Mutations at the interface of a nanobody and a DUF59 domain

The target is a DUF59 domain-containing protein from a Geodermatophilaceae bacterium.

Target sequence: MTKPATLDEARNAKPALLAALAGDARVNGVGLGYDPAAGYLLKVNVTVPEAADVVPAVVAGVPVRTEVVGTIRPQ

Starting nanobody, numbered sequentially along the chain: EVQLQASGGGLVQAGGSLRLSCAASGSDFDVFIMAWYRQSPGKERELVAKSFDRVKRYADSVKGRFTISNDAAKNTVDLQMNSLKPEDTAVYYCNAIAFEISGGSATMDDVWGQGTQVTVSS

The two are predicted to dock like this:
Amino acid sequence: MTKPATLDEARNAKPALLAALAGDARVNGVGLGYDPAAGYLLKVNVTVPEAADVVPAVVAGVPVRTEVVGTIRPQ
Amino acid sequence: EVQLQASGGGLVQAGGSLRLSCAASGSDFDVFIMAWYRQSPGKERELVAKSFDRVKRYADSVKGRFTISNDAAKNTVDLQMNSLKPEDTAVYYCNAIAFEISGGSATMDDVWGQGTQVTVSS
């Protein structure tokens, strides 16, 4: 059984995930998230479902969740 | 500490091929991203190819000619360069984003190898 990821682990993994996804215009952003079973995690917002294929599922033991957001974000 | 060792550069005629290799070494580390960059005189360093997880990404100028491949068991990444052009002449650098494990936690390292010269003559 894997341990839930901590906040510090998620913060430490975020720069590596940003480096992996750099230059892909379909990636809107990377943020922190929390799930009671998994602990802290990273969230990746993408503009199209196909972009999920390039998002790692785990970085440094921290789970990564991909969410599809629209192609236009109202302010 | 993670260290990178690059090899395989040299001089080749246009249309020829070269294979670059980069090996990561150290204790208690996992490599997350391996990449090749290049820098020509008077130009900024540019990404040539990167590999992470099952994903490979290439600069437009090398697509179809260069192939990045990795062997996770050996912690190596190779760049097969085919159909070389004089424009590919540059110093090639290997780069890794790796996690070192110390005291039960992981630390991210952004590590660069020594450059290796690739020269393509016309």

All structures and effects described here are computed rather than measured, each outcome coming from a comparison of predicted interfaces.

1. The outcome of K50R for engagement of the target is a large predicted loss. In the parent, here the starting nanobody, Lys50 of CDR2 hydrogen-bonds to the backbone of target Ala19, Ala20 and Ala22, where a helix ends. The variant has no reliable placement. Exposed carbonyls at a helix end suit a compact ammonium group, and arginine's longer reach and flat tip may fit them poorly.

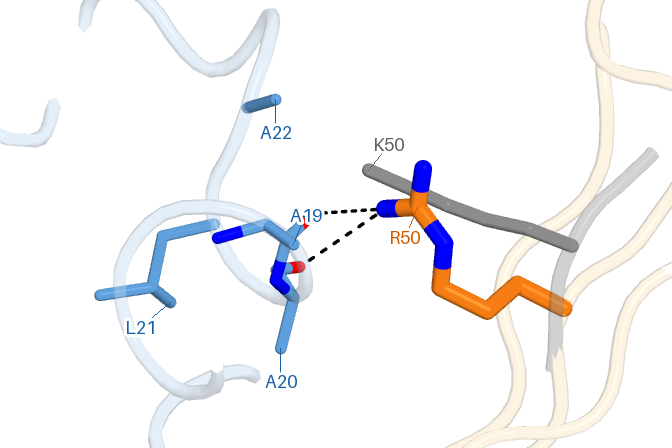
K50R beside target Ala19 to Ala22, with the old side chain gray, the new one orange and the target's residues blue. In every panel, a dashed line is a polar contact in that particular model; some don't hold up in repeat predictions, and the text doesn't count them.

2. In terms of predicted binding, F32L is a long step backward from the parent. Phe32 of CDR1 lies across target Ala16, Ala20, Pro56 and Val59, joining the helix to a neighbouring loop. With leucine, the docking becomes uncertain. The smaller side chain is still hydrophobic, but probably cannot span this patch as the ring does.

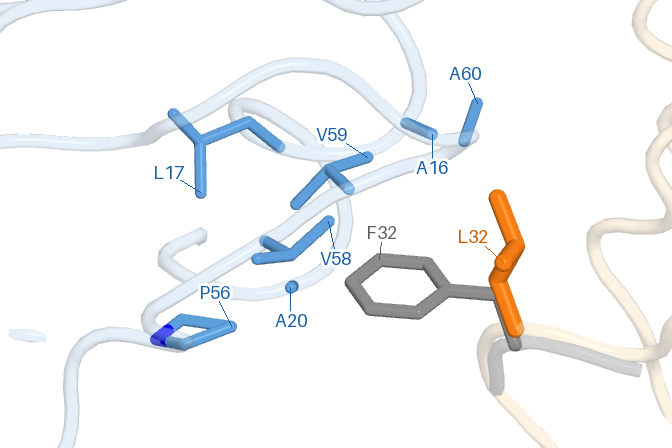
F32L with target Ala16, Leu17, Ala20, Pro56 and Val58 to Ala60.

3. The I97M variant, modelled with the target, is seemingly a much weaker binder. Ile97 of CDR3 rests against target Ala16, whereas the methionine variant finds no dependable position. So modest a contact hardly explains the size of the loss, although a stiff, branched side chain may also support the binder's own surface.

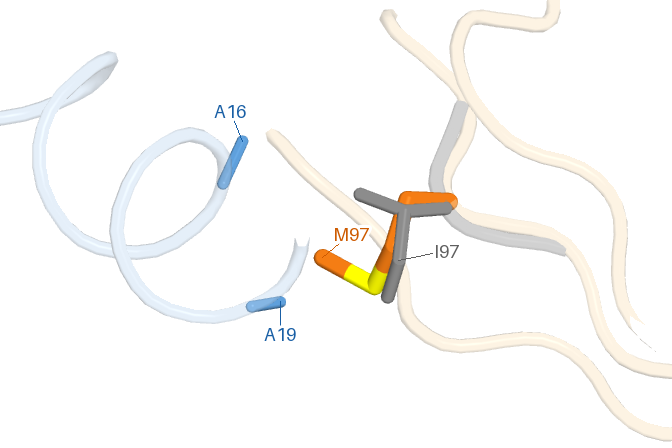
I97M overlaid on the parent's pose, with target Ala16 and Ala19.

4. For K50R/D53Y, predicted binding is lower. In CDR2, Arg50 keeps only the hydrogen bond to the backbone of target Ala20. Nearby, binder Asp53 only grazed target Pro56 and Ala57, while Tyr53 lies against target Val54, Val55 and Pro56. The binder shifts, separating its Phe32, Ile33 and Arg57 from target Pro56, Ala19 and Asp24, respectively. The loss is milder than with K50R alone, so the tyrosine may partly compensate.

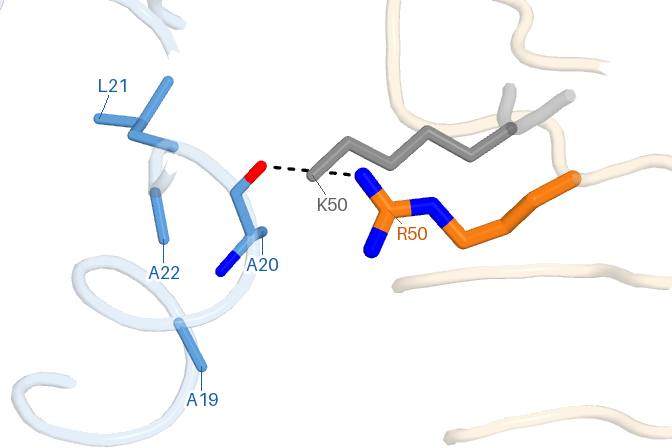
The K50R mutation of K50R/D53Y, with target Ala19 to Ala22.

5. R57K/F99I counts as a heavy loser for predicted binding. In the parent, Arg57 of CDR2 hydrogen-bonds to the backbone of target Gly23 and touches Asp24, while Phe99 of CDR3 covers target Ala16, Val59 and Ala60. No convincing complex emerges for the variant. Lysine offers fewer hydrogen-bond donors and isoleucine less surface, but this step cannot separate their effects.

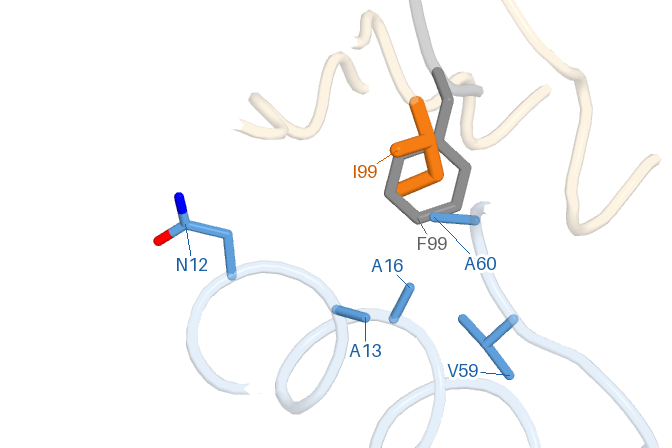
The F99I mutation of R57K/F99I, with target Asn12, Ala13, Ala16, Val59 and Ala60.

6. The outcome of V55Y for target engagement is a predicted loss. The binder's Val55, in CDR2, touches target Val54. Tyrosine reaches target Asp53, Val54 and Val55 and adds a hydrogen bond to the backbone of that aspartate. These richer contacts do not explain the decline, and they show that touching more of the target need not improve a design.

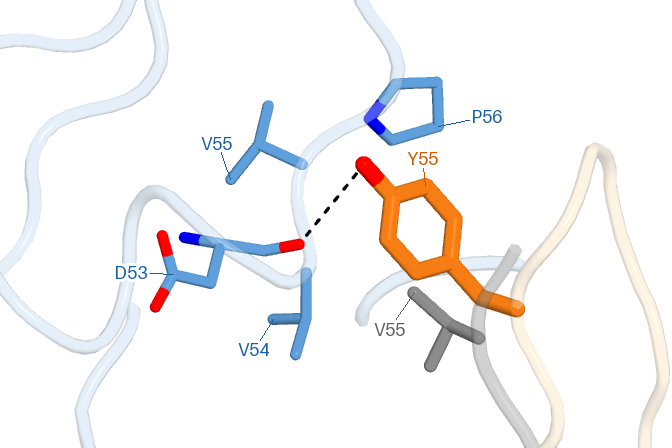
V55Y with target Asp53, Val54, Val55 and Pro56.

7. In terms of predicted binding, I33L is an improvement, and the variant becomes the parent. Ile33 of CDR1 meets target Ala19 and Ala20, while Leu33 meets only Ala20. The contacts give no evident reason for the gain. Moving the branch away from the backbone may let a side chain of the same size sit more comfortably against the helix.

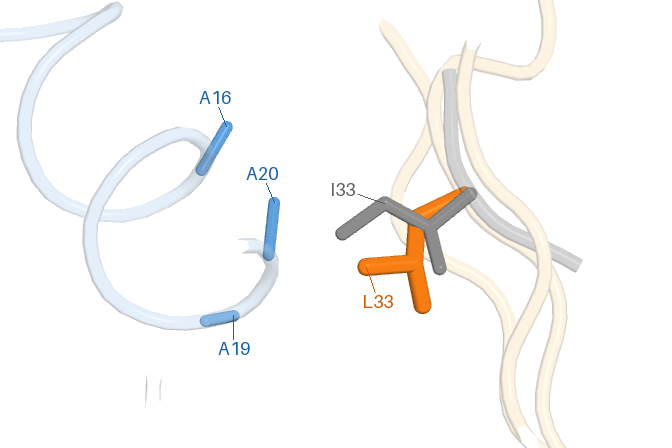
I33L with target Ala16, Ala19 and Ala20.

8. The R57H variant is modelled as a far weaker binder. In the new parent, the binder's Arg57 forms a salt bridge with target Asp24, in the loop after the helix. With histidine, the binder cannot be placed with confidence. Shorter and mostly uncharged at neutral pH, histidine is unlikely to preserve that pairing.

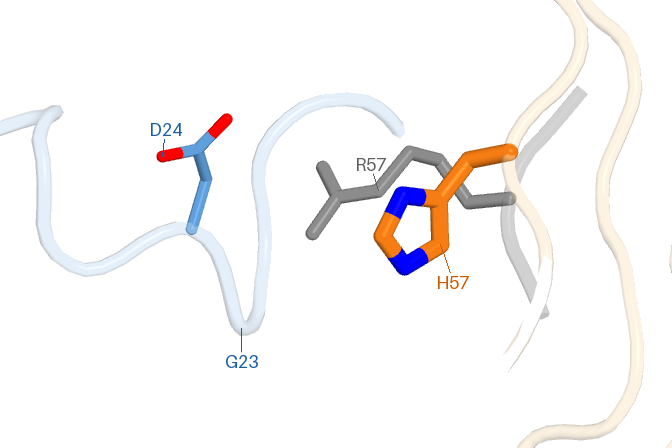
R57H with target Gly23 and Asp24.

9. For K50V, predicted binding is much lower. Valine can donate none of the hydrogen bonds that the binder's Lys50 makes to the backbone of target Ala19, Ala20 and Ala22, and the complex is left poorly defined. Together with step 1, this suggests that the site needs both a charged donor and the particular geometry of lysine.

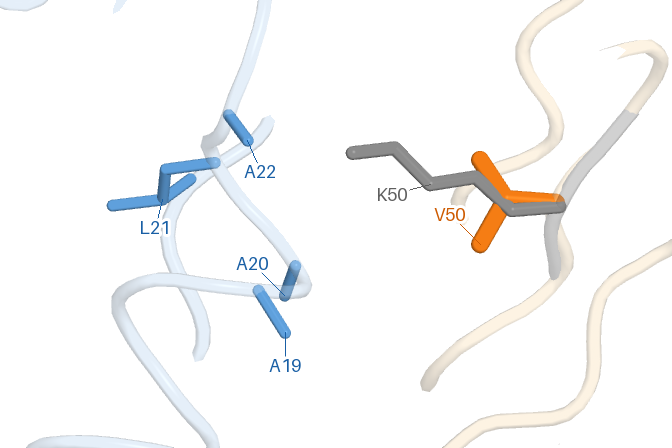
K50V superimposed on the parent's pose, with target Ala19 to Ala22.

10. F99M comes out as a loser for predicted binding, by a wide margin. The binder's Phe99 now contacts target Ala13 as well as Ala16, Val59 and Ala60, while the methionine variant has no trustworthy orientation. A flexible chain probably substitutes poorly for a broad, rigid ring over these small nonpolar residues.

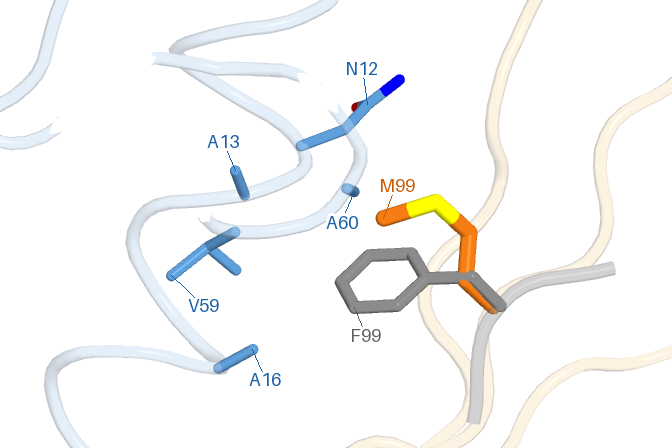
F99M overlaid on the parent's pose, with target Asn12, Ala13, Ala16, Val59 and Ala60.

11. The outcome of A106K for target engagement is a predicted improvement, and the mutation joins I33L in the parent. Ala106 of CDR3 only brushes target Asn12. Lysine extends to target Ala60 and Gly61 as well, though all these contacts are faint. Its longer reach may help at the rim of the interface, but no salt bridge or other firm interaction accounts for the gain.

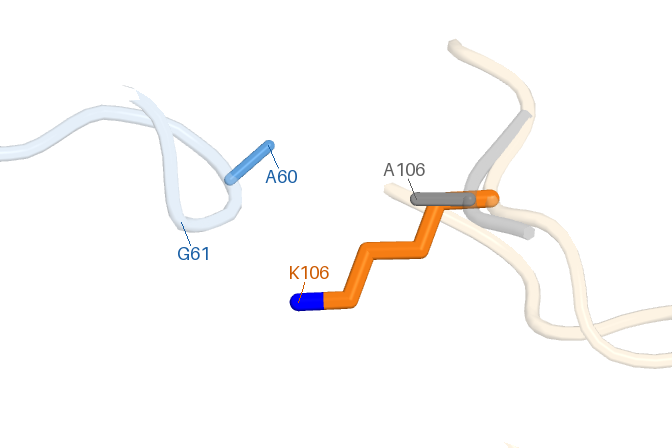
A106K with target Ala60 and Gly61.

12. In terms of predicted binding, K50M/F52L falls far behind the parent. Methionine resembles the binder's Lys50 in length but lacks the amine that bonds to the end of the target helix. Leucine shrinks Phe52 of CDR2, which sits against target Ala20, Leu21 and Pro56. The variant's docking is unresolved, and either mutation could be responsible.

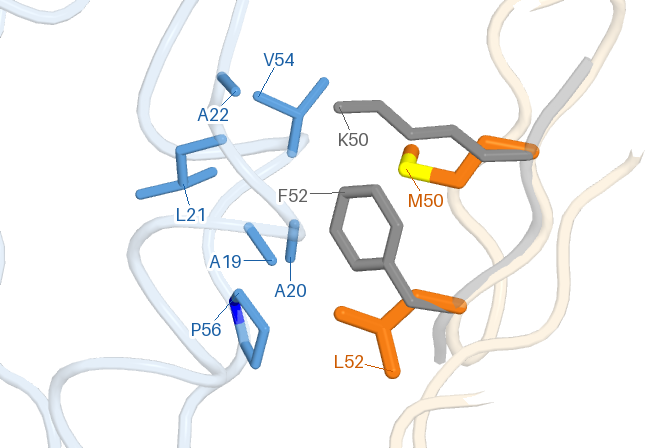
K50M/F52L laid over the parent's pose, with target Ala19 to Ala22, Val54 and Pro56.

13. Modelled with the target, the F52Q variant appears to bind much more weakly. It gives no credible complex, and here the change to the binder's Phe52 stands alone. Target Ala20, Leu21 and Pro56 present a nonpolar surface, where a polar amide would probably lose the ring's close fit and find few hydrogen-bond partners.

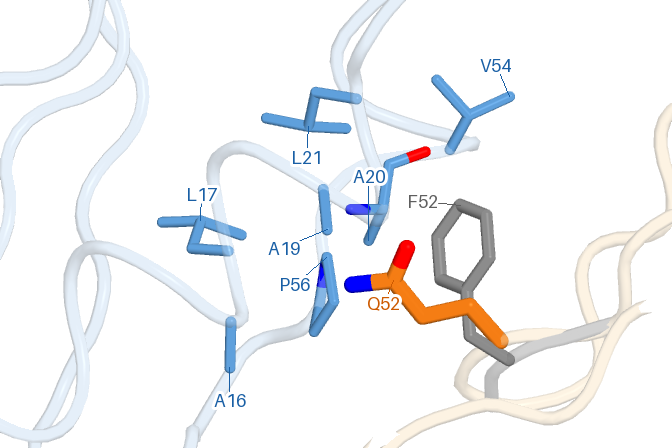
F52Q superimposed on the parent's pose, with target Ala16, Leu17, Ala19 to Leu21, Val54 and Pro56.

14. For L33K/K50R, predicted binding is sharply lower. The pair puts a charge where the binder's Leu33 touches target Ala20, and again replaces the lysine that bonds to the helix end. The binder's position becomes indeterminate. Because K50R was already very damaging by itself, little can be inferred about Lys33.

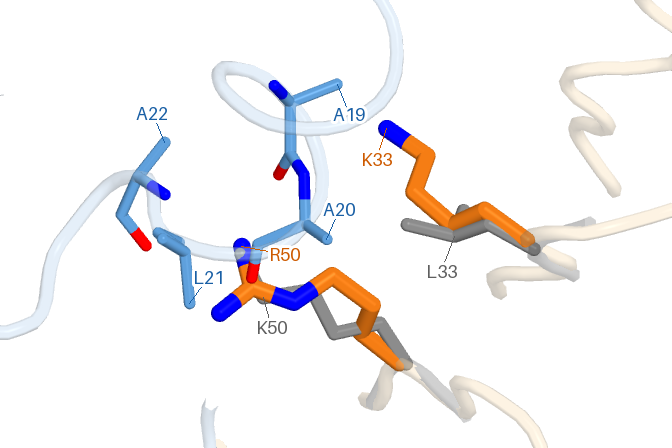
L33K/K50R overlaid on the parent's pose, with target Ala19 to Ala22.

15. F32L/F52W rates as a major loser for predicted binding. The binder's Phe32 and Phe52 both meet target Ala20 and Pro56, and shrinking one while enlarging the other yields no reliable complex. F32L alone had a similar effect in step 2, so tryptophan evidently fails to rescue it, but its own suitability remains open.

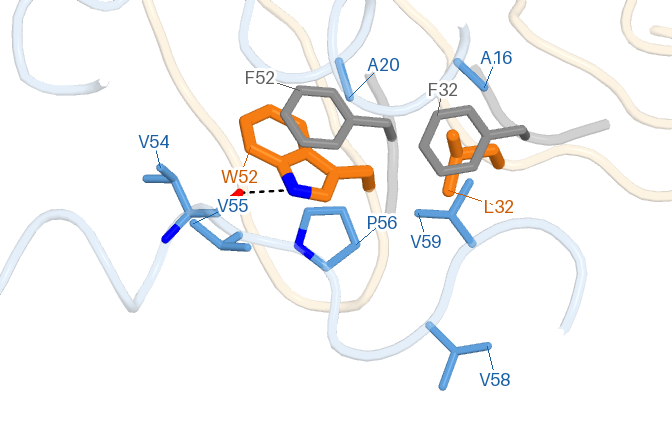
F32L/F52W with target Ala16, Ala20, Val54 to Pro56, Val58 and Val59.

16. The outcome of L33F/K50R for target engagement is a large predicted loss. Neither the binder's Leu33 contact with target Ala20 nor its Lys50 hydrogen bonds have a dependable counterpart, since the variant's placement is uncertain. A ring at position 33 might crowd the helix, but K50R could explain the result unaided.

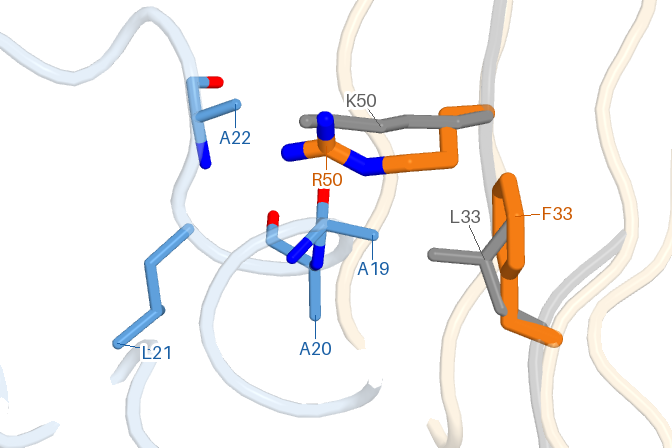
L33F/K50R laid over the parent's pose, with target Ala19 to Ala22.

17. In terms of predicted binding, M108P is neither a clear gain nor a clear loss, and the parent is kept. Met108 of CDR3 lies against target Pro15 and Ala16, whereas proline touches target Asn12, about a helical turn earlier. One peripheral contact seems to replace another at little cost.

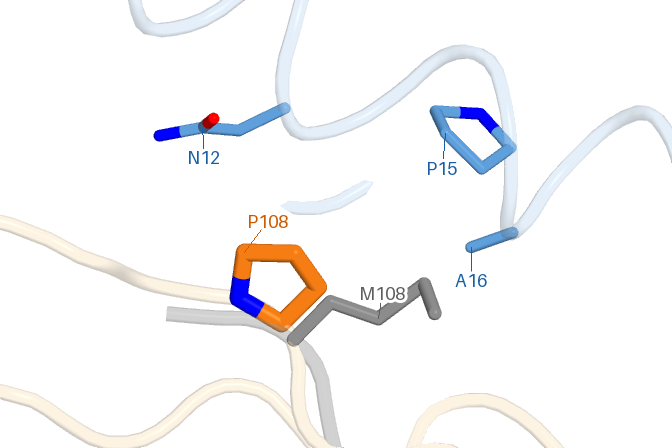
M108P with target Asn12, Pro15 and Ala16.

18. The F99Y variant is, in the modelled complex, seemingly a weaker binder. Of target Ala13, Ala16, Val59 and Ala60, which the binder's Phe99 covers, tyrosine retains only Ala60. The binder's Met108 also loses target Pro15. The added hydroxyl may displace the ring from its nonpolar seat, although keeping a ring costs less than methionine did.

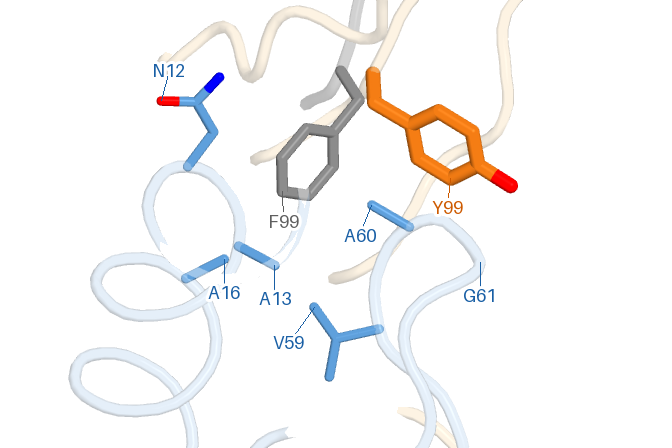
F99Y with target Asn12, Ala13, Ala16 and Val59 to Gly61.

19. For D30E/M108P, predicted binding is higher, and both mutations are retained. Position 30 in CDR1 has no steady target contact as either aspartate or glutamate, while Pro108 again exchanges target Pro15 and Ala16 for Asn12. Elsewhere, the binder's Asp53 settles against target Pro56, its Ile97 reaches target Ala19, and the backbone of its Lys106 hydrogen-bonds to target Asn12. Since M108P alone changed little, the gain seems to require Glu30, acting indirectly either alone or with the proline.

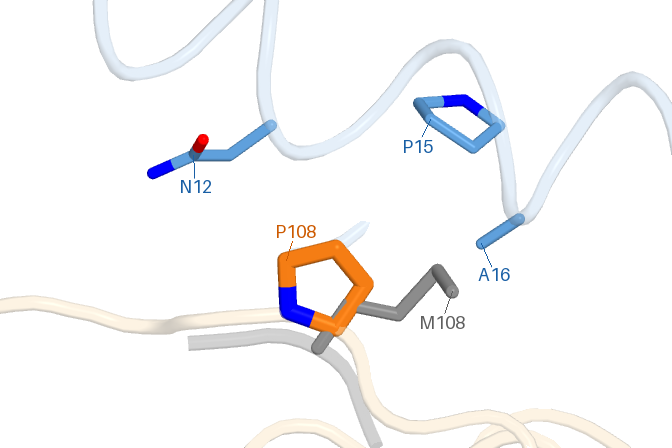
The M108P mutation of D30E/M108P, with target Asn12, Pro15 and Ala16.

The best design overall is D30E/I33L/A106K/M108P. Its interface is confidently modelled, and its predicted binding is far better than that of the starting nanobody.

Final sequence: EVQLQASGGGLVQAGGSLRLSCAASGSDFEVFLMAWYRQSPGKERELVAKSFDRVKRYADSVKGRFTISNDAAKNTVDLQMNSLKPEDTAVYYCNAIAFEISGGSKTPDDVWGQGTQVTVSS

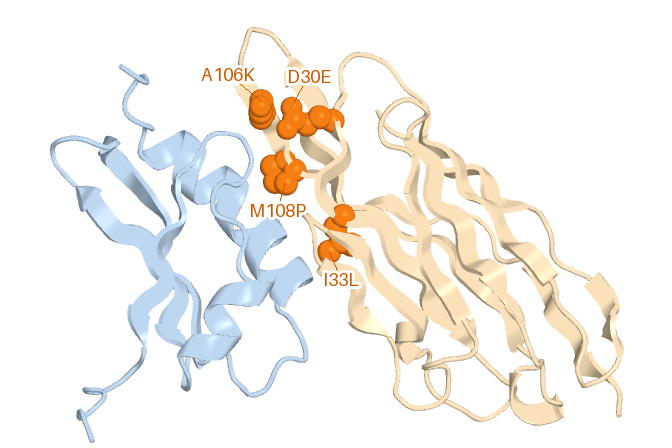
The final complex, with the target pale blue, the binder pale orange and the side chains that differ from the start as orange spheres.

The predictions favor a binder that covers the target's alanine-rich helix, from Ala13 to Leu21, together with the adjacent Pro56, Val59 and Ala60. Phenylalanines at binder positions 32, 52 and 99 carry this nonpolar contact, supported by leucine at 33, isoleucine at 97 and a small valine at 55. Polar anchoring comes from the binder's Lys50, at the backbone of target Ala19, Ala20 and Ala22, and from its Arg57, which reaches the backbone of the following loop and Asp24.

The predictions argue against replacing either anchor, making the rings smaller, more flexible or more polar, or introducing methionine at 97 or tyrosine at 55. Even conservative exchanges can be costly in this core. Room for improvement lies instead in a subtle change of shape at position 33 and at the periphery, where the models favor lysine at 106 and the combination of glutamate at 30 with proline at 108.